# Side-chain swaps in a nanobody modelled against a bacterial thioredoxin-dependent peroxiredoxin

The target was a bacterial thioredoxin-dependent peroxiredoxin: MKKIYLLFITLFTVLFQSNAQDVAQTANDINPLLIGQNIPEVLLKTADNKEVSLIDMVKKQPTVIVFYRGGWCPYCNKQLSGLGKISADLVEMGYQILAISPDKPENLQVTFEKHKMTYTLLSDSKMDAARKFGIAFQVDDATLEKYKSYNIDLVDASGNSHNQLPVPSVFFVDKTGEIKFEYVNPDYSVRISDSLLMSAAKSLLEEN

The starting nanobody, numbered sequentially along its chain, was: EVQLVESGGGLVQAGGSLRLSCVASGIKKPPFNMAWYRQPPGNERDWVATIFGDMIFLADSVKGRFTVSRDNAKNTLYLQMNSLEPEDTATYYCWDFSYSIWGQGTLVTVSS

Here is the predicted structure of the unmutated complex.
Amino acid sequence: MKKIYLLFITLFTVLFQSNAQDVAQTANDINPLLIGQNIPEVLLKTADNKEVSLIDMVKKQPTVIVFYRGGWCPYCNKQLSGLGKISADLVEMGYQILAISPDKPENLQVTFEKHKMTYTLLSDSKMDAARKFGIAFQVDDATLEKYKSYNIDLVDASGNSHNQLPVPSVFFVDKTGEIKFEYVNPDYSVRISDSLLMSAAKSLLEEN
Amino acid sequence: EVQLVESGGGLVQAGGSLRLSCVASGIKKPPFNMAWYRQPPGNERDWVATIFGDMIFLADSVKGRFTVSRDNAKNTLYLQMNSLEPEDTATYYCWDFSYSIWGQGTLVTVSS
Repeated sequence: MKKIYLLFITLFTVLFQSNAQDVAQTANDINPLLIGQNIPEVLLKTADNKEVSLIDMVKKQPTVIVFYRGGWCPYCNKQLSGLGKISADLVEMGYQILAISPDKPENLQVTFEKHKMTYTLLSDSKMDAARKFGIAFQVDDATLEKYKSYNIDLVDASGNSHNQLPVPSVFFVDKTGEIKFEYVNPDYSVRISDSLLMSAAKSLLEEN
Repeated sequence: EVQLVESGGGLVQAGGSLRLSCVASGIKKPPFNMAWYRQPPGNERDWVATIFGDMIFLADSVKGRFTVSRDNAKNTLYLQMNSLEPEDTATYYCWDFSYSIWGQGTLVTVSS
């Protein structure tokens, strides 16, 4: 009778926790999704706090997904300004452009409104999309202390206590949700050039 | 309450120079992380320059012609604009990252 209750031993076995993607300890330790993989389902928020499905948006047309750190980031401000200038060309080619950050929905109202709505800002305030894309990392304490000296508060920026950021990345995704091109650089001061982004866009259309 | 007030705009000939100031009132601790934007007549607001901590960023269209600086003792952000071109004609705004606020703007007109 004592060996018949193997249930108590099996109840203490480690449950497989397949419910969350790992958050990397540093930007260099990320494990991004690869070309040929399908994007995950994630729910994101618009600037007016409406929930949207990433897969539902992607199924409508070929998509350029741009992950950035937030409106507080000066490198991101430069990148988004450049993106605003080429976005009409990308839209004319048939792409939609989704710019995703950990900023809470109300923080999307910064200077990027009125870019003629040629690209869409989305909030990933809980880091669900960044984790599932494999680009999320934990910001270390020394960096958080330095951010305080710049008046940056990541908790306030996201409205959440995680202190995580995405590695800045670009993904080209077709209407099936398959990744066709990516640019992922752990150095957040370096962004894909406009010419490289446009070349990728043109090449992917030619591959019919 | 924090307010930003831009000044130093005006009419200038092409090739000339202007220095814009943005004074922050309602005092907060330095360093101020701030940016310059401009809105050309009938067009969207465009980023020009950022000063953030010790870092300075400039739009490609103004590199080599514009510089940005601040005086923390006076709570003032500056934009030095040299070699002005008619395409620089715009209302110039300052933006503060910490308070997420705009100034009222100062008009710069560059004539040929």

All structures and effects on binding were computed predictions, and none was measured.

## 1. F52M

F52M replaced a CDR2 ring that rested against target P74, Y150 and I152. The swap was predicted to be unfavorable for binding and was dropped. Methionine kept all three partners, but the pose shifted: binder W47 and T50 gained contacts, while binder M55 left target Y75. The flexible chain may have seated the loop differently in this background.

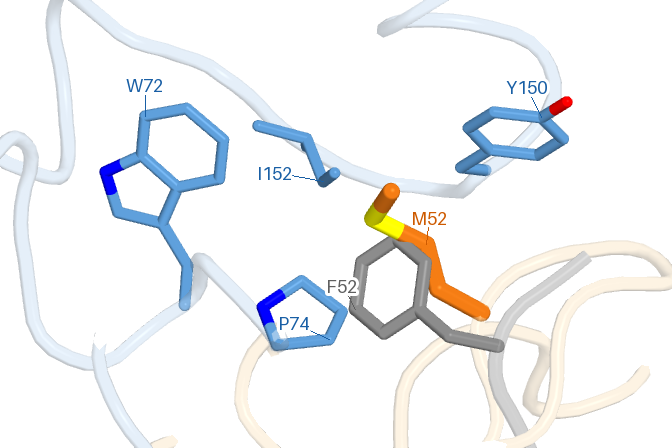
F52M beside target P74, Y150 and I152, with the old side chain gray, the new one orange and target residues blue. These views use one predicted model apiece and draw its polar contacts as dashes; the text follows the consensus of the predictions, so the two can differ.

## 2. F32V

F32V shrank a CDR1 residue that had no consistent contact with the target. In summary, it was a predicted setback, and the parent sequence stayed. Valine reached target Y150, but binder E44 and M55 lost their hold on target K116 and Y75, respectively, which may have outweighed the gain.

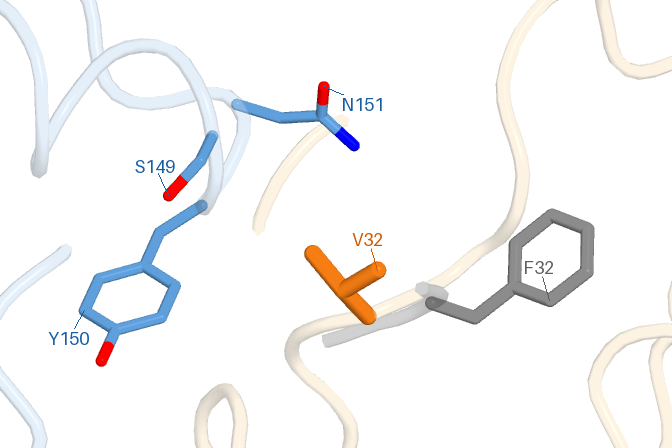
F32V with target S149, Y150 and N151.

## 3. F97Y

F97Y added a hydroxyl to a CDR3 ring lying against target W72 and N77. It was probably neutral for predicted binding and was not adopted. Tyrosine hydrogen-bonded to N77 but gave up W72, apparently an even trade.

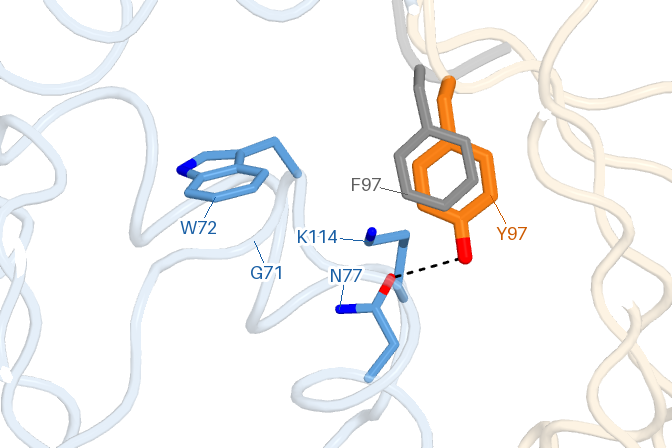
F97Y with target W72, N77 and K114.

## 4. N33D

N33D put a negative charge in CDR1, where asparagine had hydrogen-bonded to the backbone of target Y150. The swap was predicted to be highly unfavorable and was discarded. The variant could not be placed reliably on the target. Aspartate lacks the amide hydrogen-bond donor and is costly to bury, either of which could have contributed.

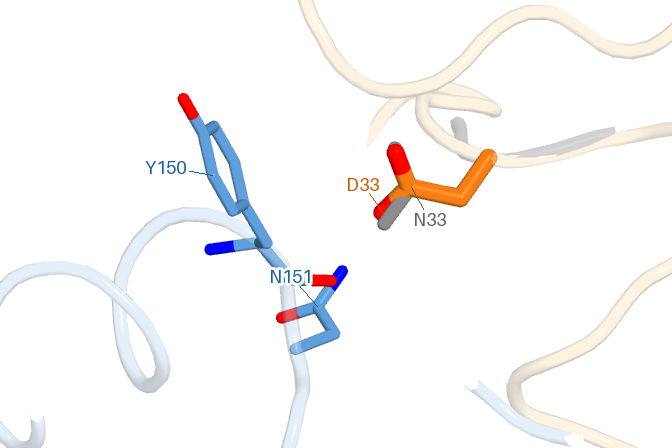
N33D laid onto the parent's pose, with target Y150 and N151.

## 5. P31N+F97V+S98Y

Before these swaps, CDR1 P31 grazed target S149 and N151, while in CDR3, F97 met target W72 and N77 and S98 brushed N151. The combination amounted to a predicted setback and was not kept. N31 had no stable partner, V97 retained only W72, and Y98 lay against N151. Binder D60 gained a salt bridge to target K78, but binder M55 left target Y75. No single swap could be blamed.

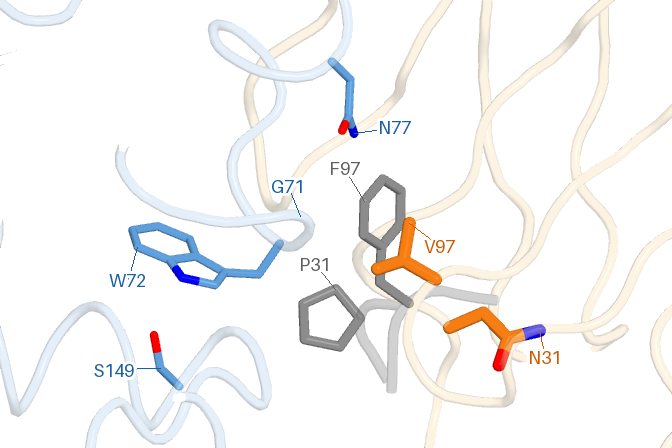
F97V and P31N with target W72, N77 and S149.

## 6. F52W+G53D+F57N

All three swaps fell in CDR2, where F52 touched target P74, Y150 and I152, G53 skimmed Y150, and F57 covered target P74 and Y75. The variant was probably a much worse binder by prediction and was rejected. No dependable pose emerged. Added bulk, a new charge and the loss of a nonpolar ring could each have disturbed the fit to this hydrophobic patch.

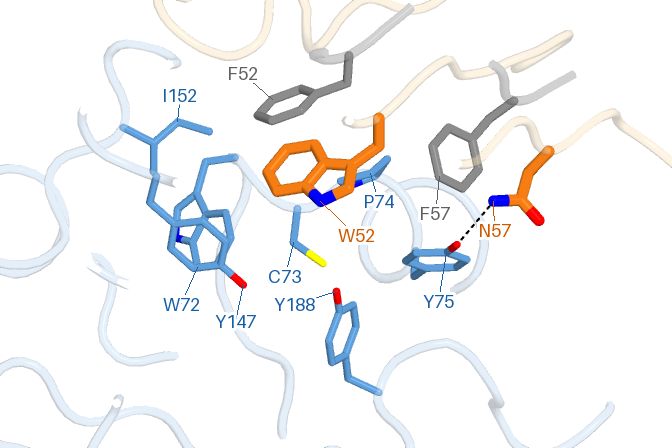
F52W and F57N with target W72, P74, Y75 and I152.

## 7. F52M+F57L+F97H

This variant replaced three binder phenylalanines: F52 on target P74, Y150 and I152, F57 on target P74 and Y75, and F97 on target W72 and N77. It was predicted to be favorable for binding and became the parent sequence. M52 and L57 kept their predecessors' partners, and H97 kept W72. Binder N33 moved its hydrogen bond from the backbone of target Y150 to that of W72, while binder F32 reached Y150 and binder T50 reached P74.

Slimmer side chains may have let the loops settle closer. Since F52M alone had fared worse, the gain seemed to depend on one or both accompanying swaps.

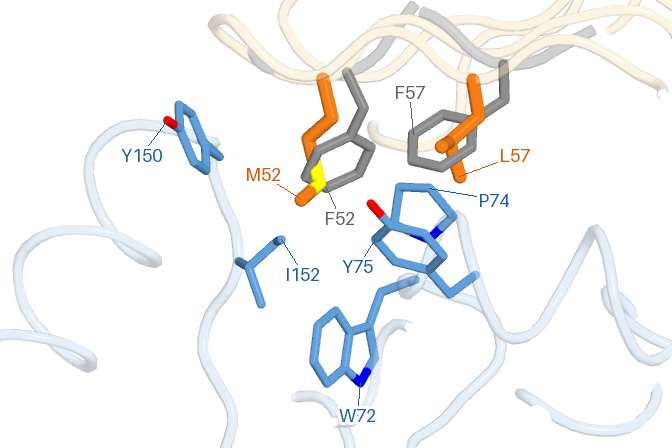
F52M and F57L with target P74, Y75, Y150 and I152.

## 8. N33S

N33S shortened the CDR1 side chain now bonded to the backbone of target W72. The prediction was a setback, so asparagine stayed. Serine made no lasting contact with the target, probably because it was too short to reach.

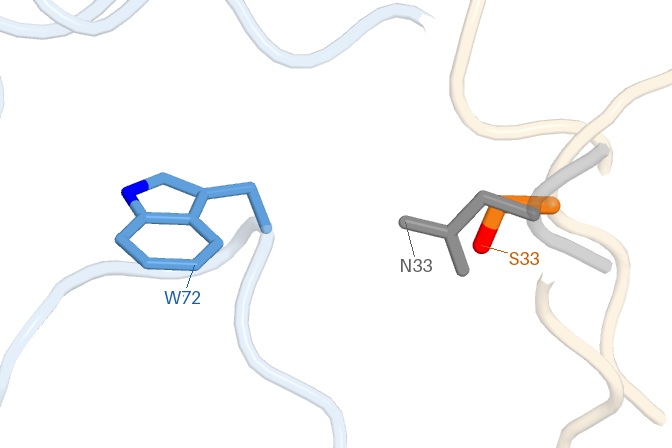
N33S with target W72.

## 9. W95D

W95D removed a large CDR3 ring that lay along target K114. The modelled variant was probably a far worse binder and was set aside. Aspartate hardly reached K114, and binder H97 left target W72 to hydrogen-bond with that lysine. An opposite charge seemed a poor substitute for a broad ring against the lysine's hydrocarbon stem.

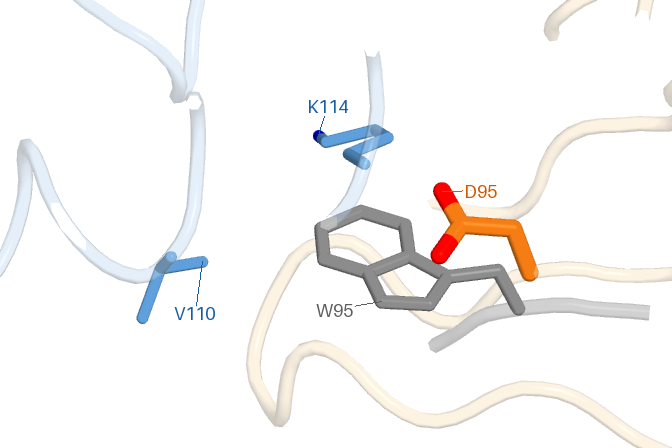
W95D with target V110 and K114.

## 10. L58A

L58A trimmed a CDR2 residue that only grazed target K78. It was predicted to be neutral for binding, leaving the parent sequence unchanged. Alanine was equally peripheral. Binder D46 gained a hydrogen bond to target S81 and a salt bridge to target K85, without evident benefit.

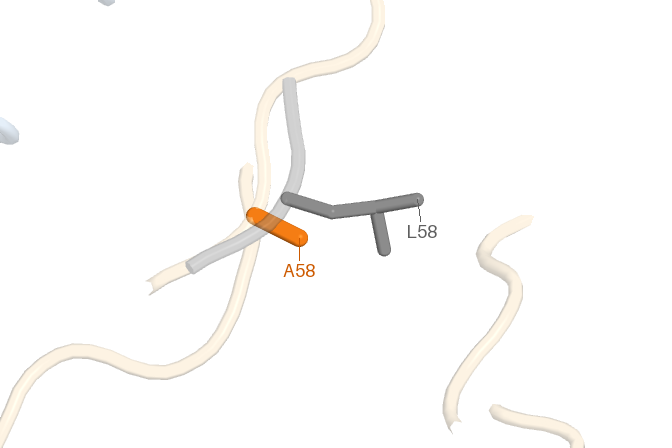
L58A, with no target residue near enough to be drawn.

## 11. N33Y

N33Y placed an aromatic ring at the CDR1 position that bonded to the backbone of target W72. In summary, it was a predicted improvement and was carried forward. Tyrosine preserved the bond and also packed against target W72 and P74. Binder D46 engaged target S81 and K85, while binder M52 lost target I152. Pairing a long-reaching donor with nonpolar surface, which neither serine nor aspartate offered, probably explained the gain.

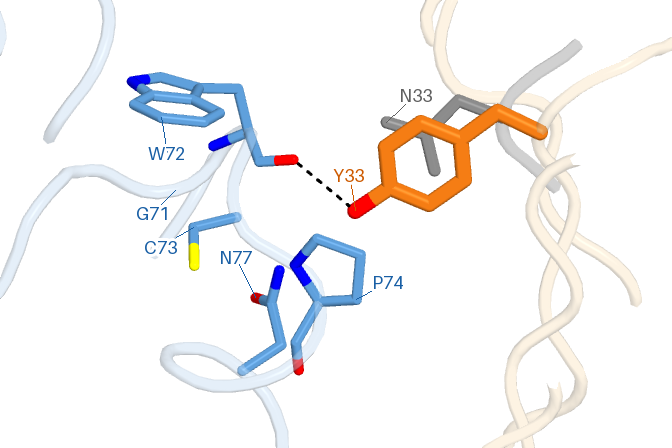
N33Y with target W72, C73 and P74.

## 12. F32W+M52L+L57I

In the parent sequence, CDR1 F32 touched target Y150, CDR2 M52 touched target P74 and Y150, and CDR2 L57 touched target P74 and Y75. With all three swapped, the variant was expected to bind far worse and was dropped. W32 left Y150 and only brushed target S149 and N151, whereas L52 and I57 kept the same partners. Tryptophan may have been too bulky or the altered branching awkward, but the contacts did not explain so large a decline.

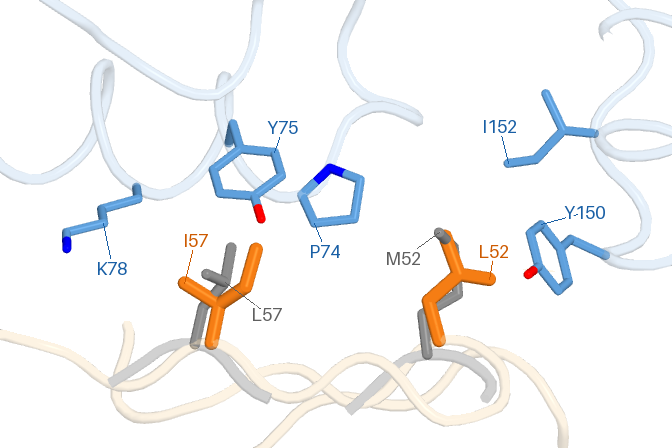
M52L and L57I with target P74, Y75 and Y150.

## 13. L58Y

L58Y introduced a ring at the CDR2 position on the fringe of target K78. The swap was predicted to be neutral and was not retained. Tyrosine remained marginal, and the salt bridge from binder D60 to K78 disappeared at no apparent cost.

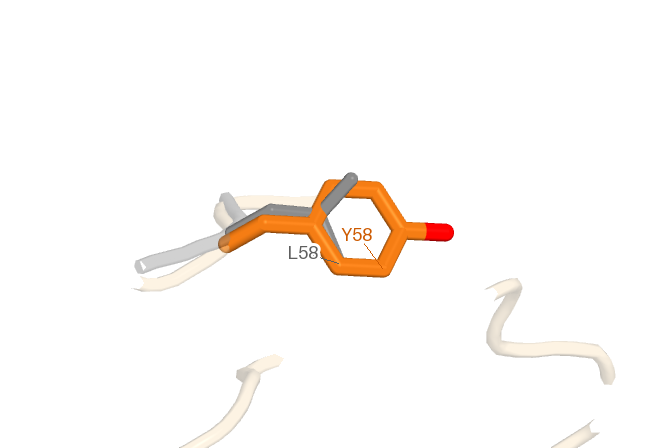
L58Y, with no target residue in drawing range.

## 14. L58R

L58R put a positive charge where the binder's leucine skimmed target K78. This amounted to a neutral change in the prediction, and leucine stayed. Arginine scarcely met K78, and binder D60 again lost its salt bridge. Position 58 probably lay too far out for its chemistry to matter.

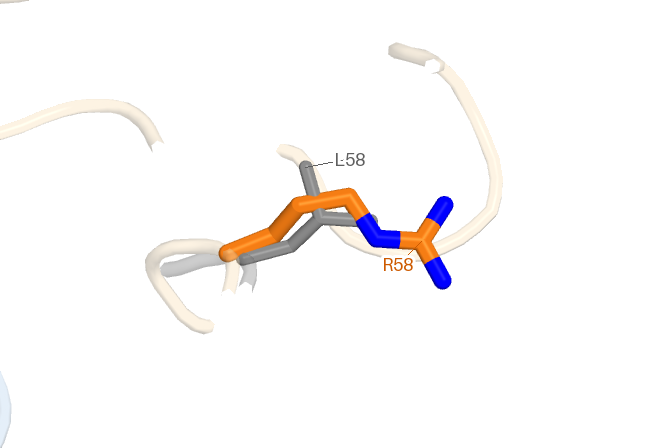
L58R, shown without target residues because none was close enough.

## 15. F32V

F32V was applied to the current parent sequence, in which this CDR1 ring rested on target Y150. The variant was probably a better binder by prediction and became the new parent. Valine kept Y150, binder Y33 extended to target I152, and framework R45 met target K114 and K116, although binder D46 lost target S81. The same swap had been a setback in the starting design, so the smaller side chain apparently helped only once other positions, perhaps neighboring Y33, had changed.

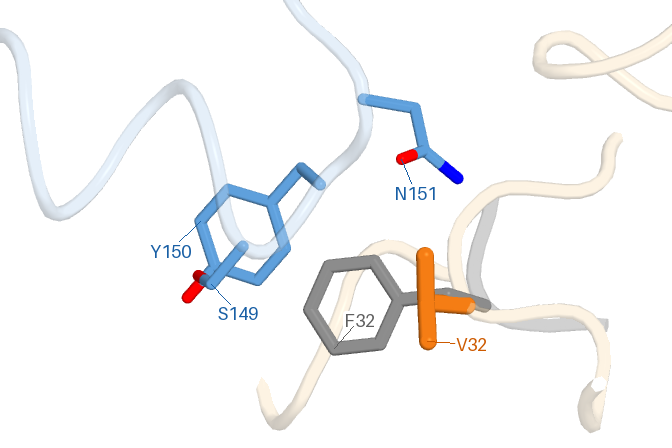
F32V with target S149, Y150 and N151.

## 16. M52Y+M55I+S98L

Before these swaps, CDR2 M52 touched target P74 and Y150, CDR2 M55 touched target P74 and Y75, and CDR3 S98 hydrogen-bonded to target N151. The set was predicted to be highly unfavorable for binding and was rejected. Y52 added target I152, but I55 only grazed Y75, L98 touched N151 without bonding, and binder R45 left target K114 and K116. Lost reach at 55 and the missing hydroxyl at 98 were plausible causes, though neither was tested alone.

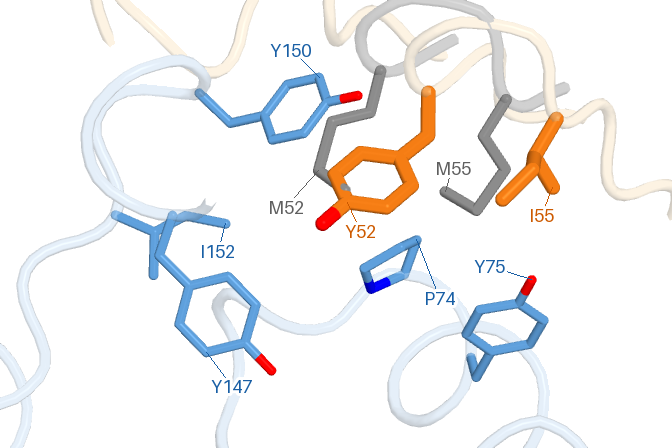
M52Y and M55I with target P74, Y75, Y150 and I152.

## The resulting design and the target's preferences

The best design was variant 15, carrying F32V+N33Y+F52M+F57L+F97H. It had a confidently modelled interface and was predicted to bind far better than the starting nanobody.

Its sequence was: EVQLVESGGGLVQAGGSLRLSCVASGIKKPPVYMAWYRQPPGNERDWVATIMGDMILLADSVKGRFTVSRDNAKNTLYLQMNSLEPEDTATYYCWDHSYSIWGQGTLVTVSS

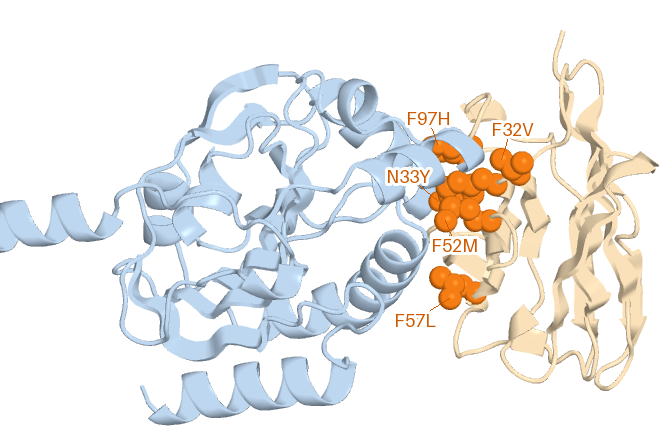
The final complex, with the target pale blue, the binder pale orange and side chains that differ from the start as orange spheres.

The predictions favored nonpolar cover for target W72, P74, Y75, Y150 and I152. At binder position 33, they preferred tyrosine, which both packed and bonded to the W72 backbone. The best design paired it with a small valine at 32 against target Y150, and with flexible, nonpolar M52, M55 and L57 around target P74. Both V32 and M52 depended on their background.

In CDR3, the predictions favored a large aromatic at 95 against target V110 and K114. Binder H97 lay on target W72 and joined binder S98 in hydrogen-bonding to target N151, though neither residue's contribution was isolated. Framework D46 and D60 formed salt bridges with target K85 and K78, respectively, but these came and went with little predicted effect, and binder position 58 accepted every residue tried.

The predictions argued against aspartate at binder positions 33 and 95 and against serine at 33. They also disfavored, though only within combinations, tryptophan at 32, larger rings at 52, and polar or β-branched replacements among the CDR2 residues covering target P74 and Y75.